# Designing a nanobody against a Rhodospirillales cupin

The target is a cupin from Rhodospirillales, possibly one domain of a larger protein. Its site combines loops (Q39, G41–D44, D57–P61, P142–L145), strand residues I51, V53 and L66, and helical G155 and K156.

Target sequence: MRRFIYSSIAVFAVVQGVAAAEQHGSMLMLPNGDSVKWQPGPADLPKGSQIAVLAGDPGQPGPFVLRVKFPPNTLVAPHRHATAENLTVLTGQFYHAMGEKVDKSSGEQMKPGGFVYLPGQMPHYVWTTDTESVVQVTGTGPFGLIYVNPSDNPGKTN

Starting nanobody: QVQLQESGGGLVQAGGSLRLSCTASGRTFDNYNMGWFRQAPGKEREFVATVSWITGNTDYADSVKGRFTISRDNAKNTVYLQMNSLKPEDTAVYYCAASVGFDRLTADAYDYWGQGTQVTVSS

Predicted starting complex, target first:
């Protein structure tokens, strides 16, 4: 994203006392989730995934709030995170299972409002079926995906 | 299949400036964190600067803060490192790198690396 090329300018863009770029601790209010601005997801998520960072920065130490929109019929292969994950399903149907090998019969269907707290380093996988799903993830960064099988990382399998 | 090519290295006197460029090819660059690392002879590769594709946040090693600026131009598929007030201890091979995930602060987070460009700062 070009924003950081211009964020050297944003270092100084606190000019207006208002710019979102100075928003280290500025309040953000989204009365309607439909107003979220989606960006392409990182390359290590399945193609077509989209994200929105609502607070913090998942690539840095410290708390963050992230939303992920998964396309239909999408699997995030078995992986773990270095730090704990709090995941809440906001829309759609979403499946979550523990383990290092995909067995969709062992998973739990999660509906809107569903929640999982996942301690760090625990292998798991998630998938969608015929609808897209939006989830919200909170935690403490750096947040990343460490695939059980590195070849399952979409960012490394072009 | 991201391919990274650095340019702009060279010999410069202390106090001088250089601008490094790194051009990515193979795919669009707009969802990769980009970073610069350097390695001096006999030393381990160290972090210099990074920019997040998501948030736009930049991070710098303490040793270069205030002197170096990372920026990117997505239209040219290029990331830059502007290096000002150069010191002999900045002498190193500089590497451009790209990360496929969120983490961007350590070398282990980076998946694609350029070949490097030599920067030599004479006293």

Every structure and binding outcome here is a computer prediction, not a measurement. Numbering runs sequentially along each chain, without an antibody scheme. Each trial mutates the parent sequence, the best nanobody so far.

## Trial 1: R27->L/Y112->Q

Problem: What does R27->L/Y112->Q do to the complex's strength?

Solution: Nothing notable is predicted, so the parent stays. R27 in CDR1 hydrogen-bonds to target N158, and Y112 in CDR3 to the target's G155 backbone. Neither replacement keeps a stable contact and the nanobody shifts, suggesting these bonds are dispensable.

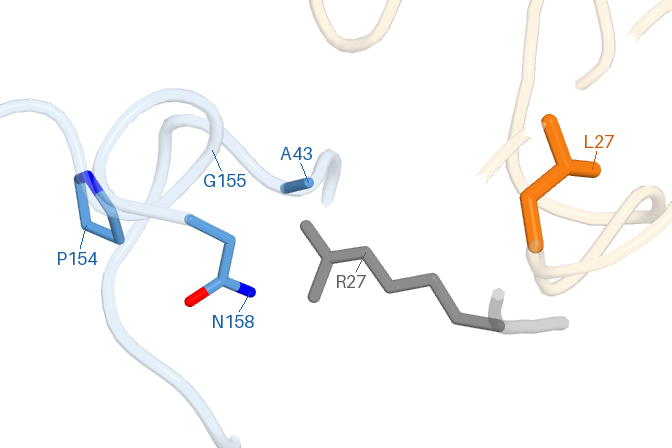
R27->L near target G155 and N158, with the old side chain gray, the new one orange and target residues blue. In every panel, a dashed line is a polar contact in that particular model; the description keeps to bonds found in a majority of the models.

## Trial 2: Y32->R

Problem: True or false: Y32->R would outperform the parent sequence in binding.

Solution: False, they are predicted to tie, and the parent stays. The CDR1 tyrosine rests against target A43, whereas arginine only grazes A43 and G155.

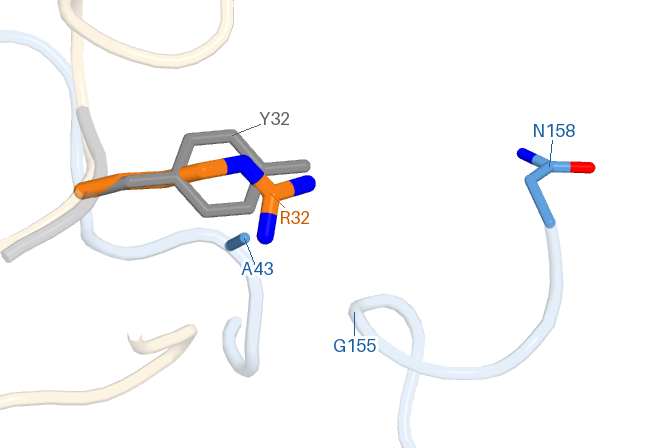
Y32->R near target A43 and G155.

## Trial 3: G101->D/F102->L

Problem: How does G101->D/F102->L alter target recognition?

Solution: Predicted recognition worsens sharply, with no reliable placement of the nanobody. In the parent's CDR3, F102 nestles among target P42, I51, P58, L66 and F143, while G101 brushes P42 and D44. Leucine may underfill that hydrophobic pocket, and aspartate may repel D44.

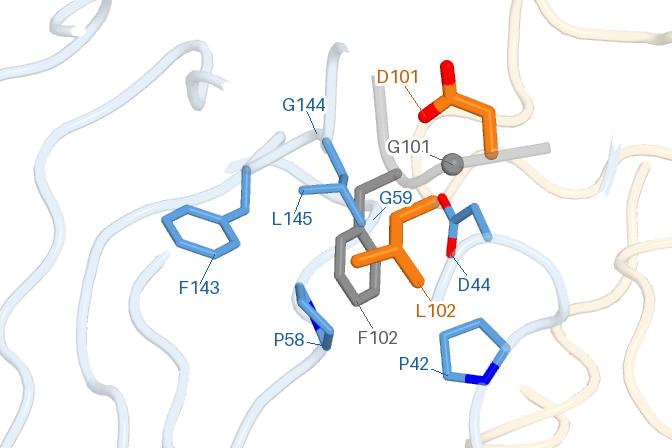
G101->D/F102->L near target P42, D44, P58 and F143.

## Trial 4: I54->V/V100->G

Problem: What does I54->V/V100->G do to the complex's strength?

Solution: It strengthens the modelled complex and becomes the parent sequence. In CDR2, V54 keeps isoleucine's contact with target I51 but loses those with Q39 and V53. In CDR3, G100 gives up valine's packing but retains the backbone bonds to target A43 and D44.

The nanobody shifts: its G101 backbone now bonds to D44, its Y32 bonds to G155, and its N31 meets A43. Smaller side chains may allow closer seating, though neither mutation is tested alone.

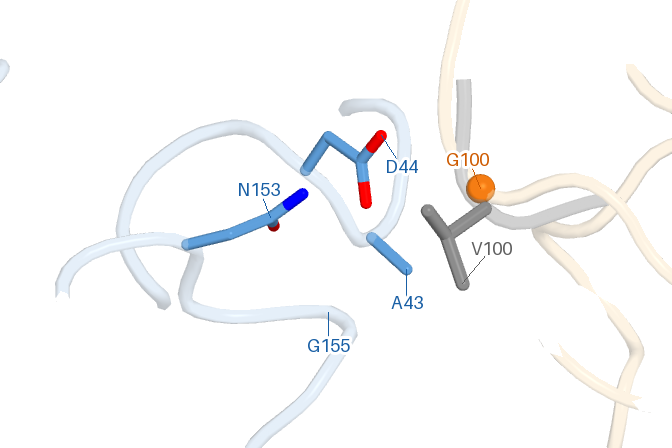
V100->G near target A43, D44 and G155.

## Trial 5: Y112->K

Problem: True or false: Y112->K would bind better than the parent sequence.

Solution: False, the prediction is a tie, and the parent stays. Lysine makes the same hydrogen bond to the target's G155 backbone, so the ring appears unnecessary.

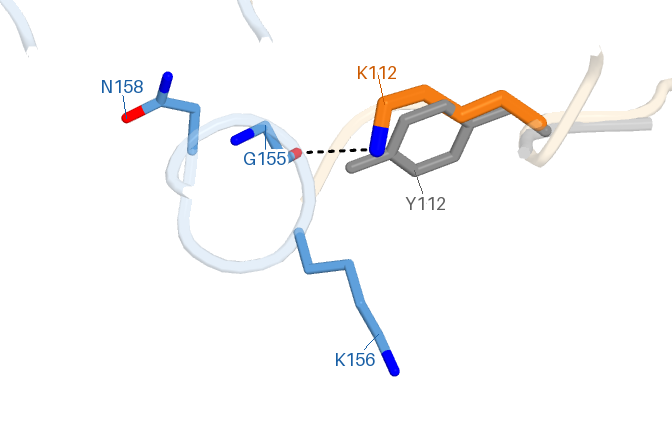
Y112->K near target G155 and K156.

## Trial 6: R27->T/F102->S

Problem: How does R27->T/F102->S change recognition?

Solution: Predicted recognition is far poorer, and no convincing binding arrangement emerges. The parent's R27 contacts target T157 and N158, while F102 fills its pocket, now including L145. Since trial 1 tolerates losing R27, the likelier cause is small, polar serine in a hydrophobic space.

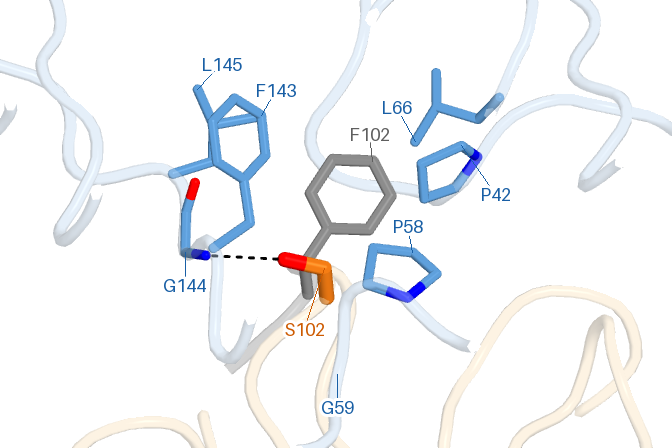
F102->S near target P42, P58, L66 and F143.

## Trial 7: Y32->R

Problem: What does Y32->R do to the complex carrying V54 and G100?

Solution: It strengthens predicted binding and is carried forward. Like tyrosine in this parent, arginine lies against target A43 and bonds to the G155 backbone, so the contacts do not explain the gain. Trial 4's shift may position it better: a mutation that is neutral in one background can help in another.

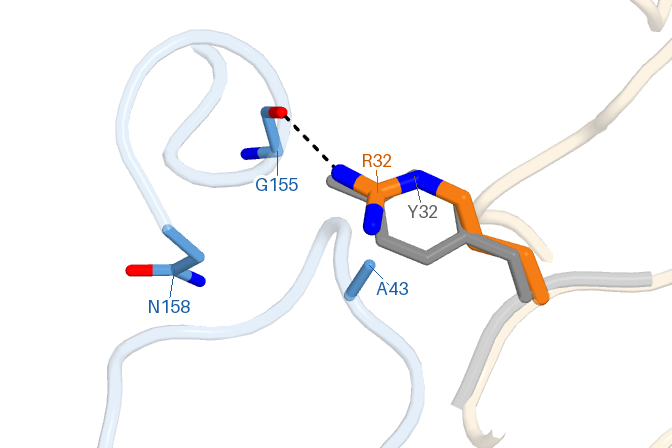
Y32->R beside target A43 and G155.

## Trial 8: D103->Q/Y112->D

Problem: True or false: D103->Q/Y112->D would outperform the parent sequence.

Solution: False, it is expected to bind far worse. Both original CDR3 residues touch the target only lightly. Q103 now leans on target P142, D112 has no lasting contact, and the binder loses packing against G59, Q60 and L145. Moving a negative charge along CDR3 may unsettle the loop, but the mutations' effects cannot be separated.

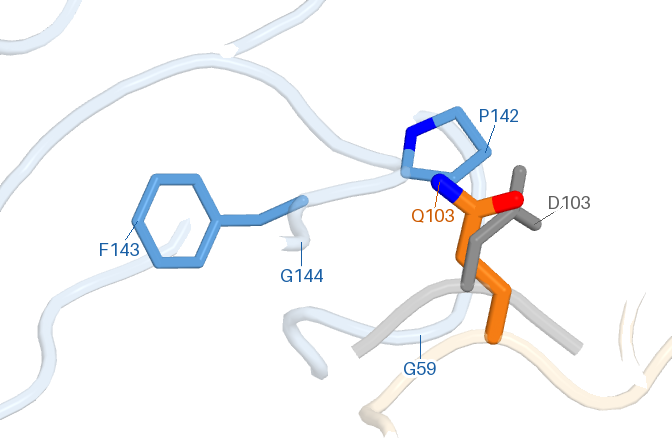
D103->Q near target P142, F143 and G144.

## Trial 9: W53->F/G100->K

Problem: How does W53->F/G100->K alter recognition?

Solution: Predicted recognition deteriorates greatly, leaving no dependable model of the complex. The parent's W53, in CDR2, covers target P40, G41, P42 and I51, while G100 bonds to the A43 and D44 backbone. Lysine may crowd that close approach despite D44's opposite charge, although the smaller ring at 53 could also contribute.

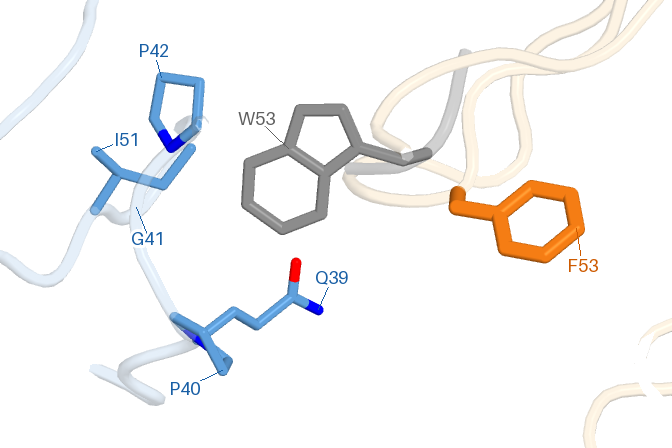
W53->F near target P40, G41, P42 and I51.

## Trial 10: F102->N

Problem: What does F102->N do to the complex's strength?

Solution: It greatly weakens predicted binding. Asparagine gains hydrogen bonds to the target's G59 and G144 backbone but abandons P42, I51, L66 and L145, and the nanobody shifts. This single mutation suggests that polar bonds cannot replace a large hydrophobic ring here.

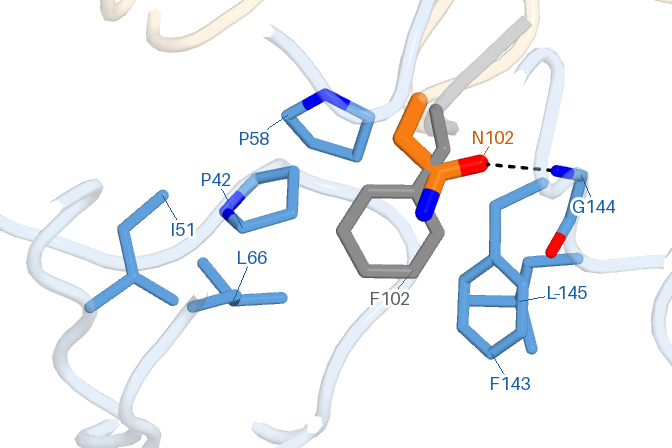
F102->N among target P42, I51, L66, F143 and G144.

## Trial 11: R32->Y/G100->Y

Problem: True or false: R32->Y/G100->Y would bind better than the parent sequence.

Solution: False, it falls far behind in the prediction. Y32 lacks arginine's bond to target G155. Y100 adds packing against target A43, D44, G155 and K156, but the backbone bonds from binder 100 and 101 to D44 disappear, as does binder N31's hold on A43. Bulk at 100 may prop the surfaces apart, while the reversion undoes trial 7's mutation.

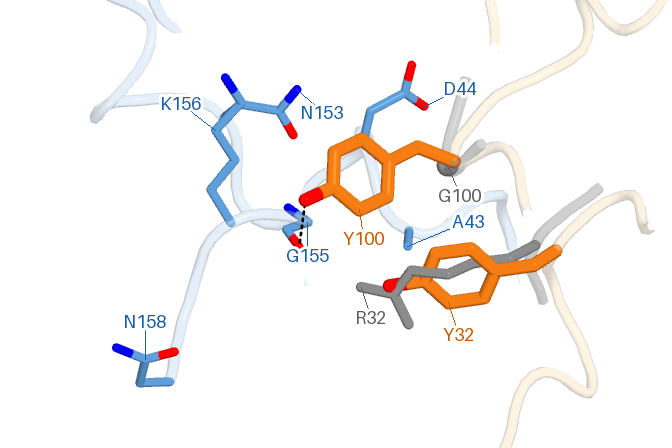
R32->Y/G100->Y near target A43, D44, G155 and K156.

## Trial 12: R27->L/W53->A

Problem: How does R27->L/W53->A change recognition?

Solution: Predicted recognition improves, making this the parent sequence. L27 drops arginine's bonds to target T157 and N158, and A53 merely skims Q39 where tryptophan covered P40–P42 and I51. Binder V54, however, gains packing against P42 and I51. Removing the ring may let this neighbour settle in, though neither mutation can be credited alone.

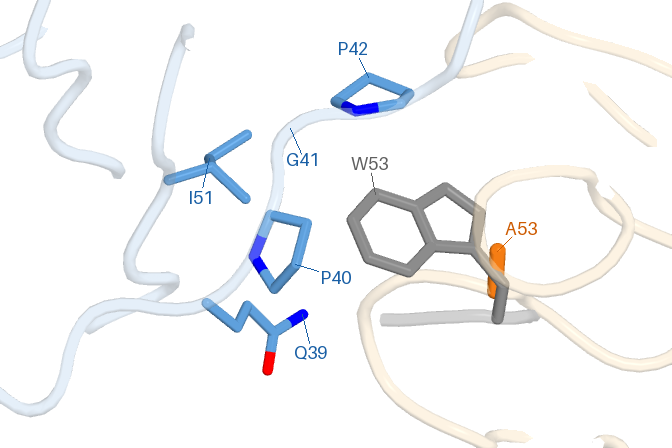
W53->A near target Q39, P40, P42 and I51.

## Trial 13: T58->N

Problem: What does T58->N do to the complex's strength?

Solution: Little changes in the prediction, so the parent stays. This CDR2 threonine hardly reaches target Q60, and asparagine makes no consistent contact, as suits a peripheral position.

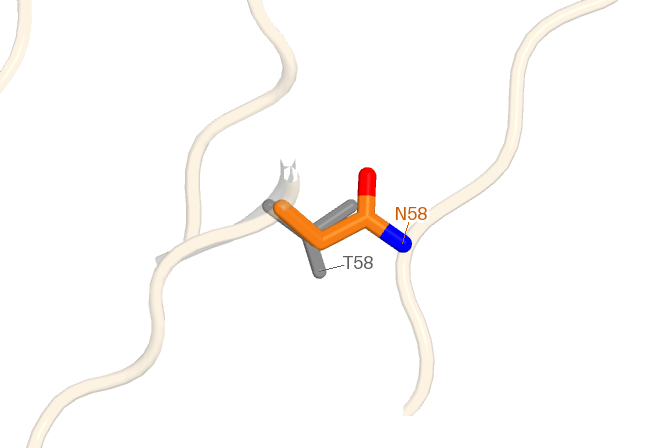
T58->N, with no target residue close enough to draw.

## Trial 14: R32->I

Problem: True or false: R32->I would outperform the parent sequence.

Solution: False, it is predicted to bind less well. Isoleucine loses both the packing on target A43 and the bond to G155. A short, branched, nonpolar side chain probably lacks the reach, and it has no hydrogen-bond donor.

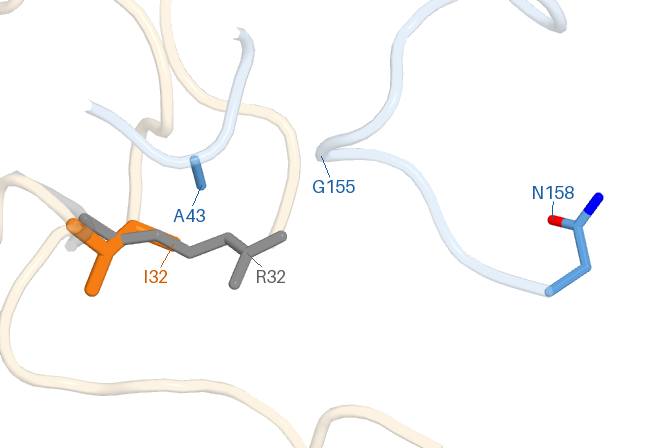
R32->I near target A43 and G155.

## Trial 15: G100->T

Problem: How does G100->T alter recognition?

Solution: Predicted recognition worsens greatly. Threonine keeps the backbone bonds to target A43 and D44 and adds contact with G155. Yet binder G101 loses its bond to D44, V54 leaves P42, and F102 leaves L145. Even a modest side chain seems to disturb the seating, consistent with the valine, lysine and tyrosine variants.

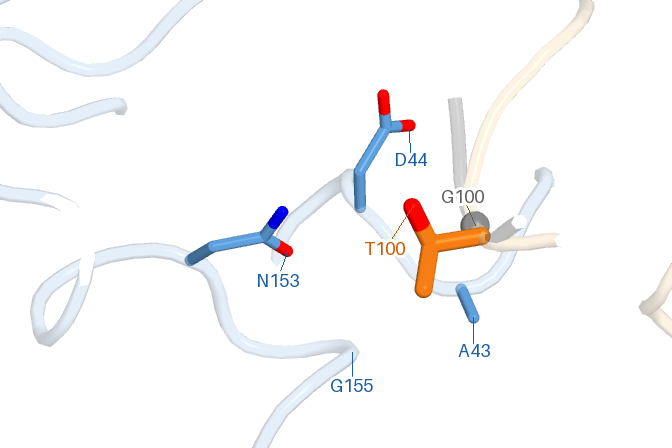
G100->T near target A43, D44 and G155.

## What this target wants from a binder

The best design comes from trial 12 and carries R27->L/Y32->R/W53->A/I54->V/V100->G. It has a confidently modelled interface and is predicted to bind far better than the starting nanobody.

Final nanobody: QVQLQESGGGLVQAGGSLRLSCTASGLTFDNRNMGWFRQAPGKEREFVATVSAVTGNTDYADSVKGRFTISRDNAKNTVYLQMNSLKPEDTAVYYCAASGGFDRLTADAYDYWGQGTQVTVSS

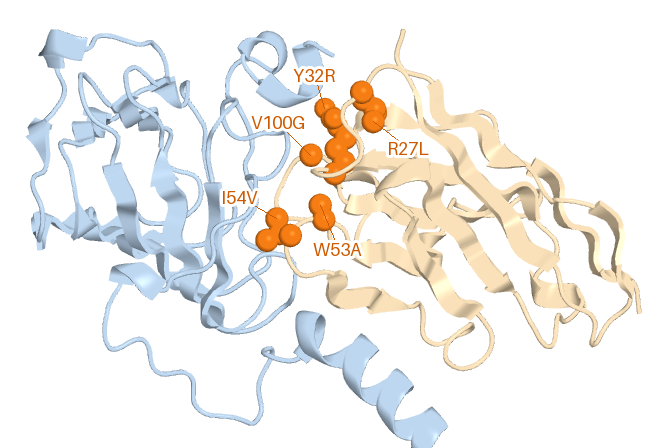
The final complex, with the target pale blue, the binder pale orange and side chains that differ from the start as orange spheres.

The predictions favor a large hydrophobic ring at binder 102, filling the pocket of target P42, I51, P58, L66, F143 and L145. They favor glycine at 100, with G101 beside it, bringing the backbone against target A43 and D44. In that setting, long, hydrogen-bonding R32 suits target A43 and G155. Compact A53 and V54 suit the P42 and I51 surface, though both arrive in paired mutations.

Around this core, binder T55, N57 and R104 engage target D57, binder D59 bonds to Q60, binder D103 bonds to the F143 and G144 backbone, and binder D111 forms a salt bridge with K156. None is tested alone. Binder positions 27, 58 and 112 tolerate some substitutions.

The predictions argue against smaller or polar residues at 102, side chains at 100, isoleucine at 32 and the D103->Q/Y112->D pair. Above all, they disfavor adding contacts at the expense of the pocket or the close backbone pairing.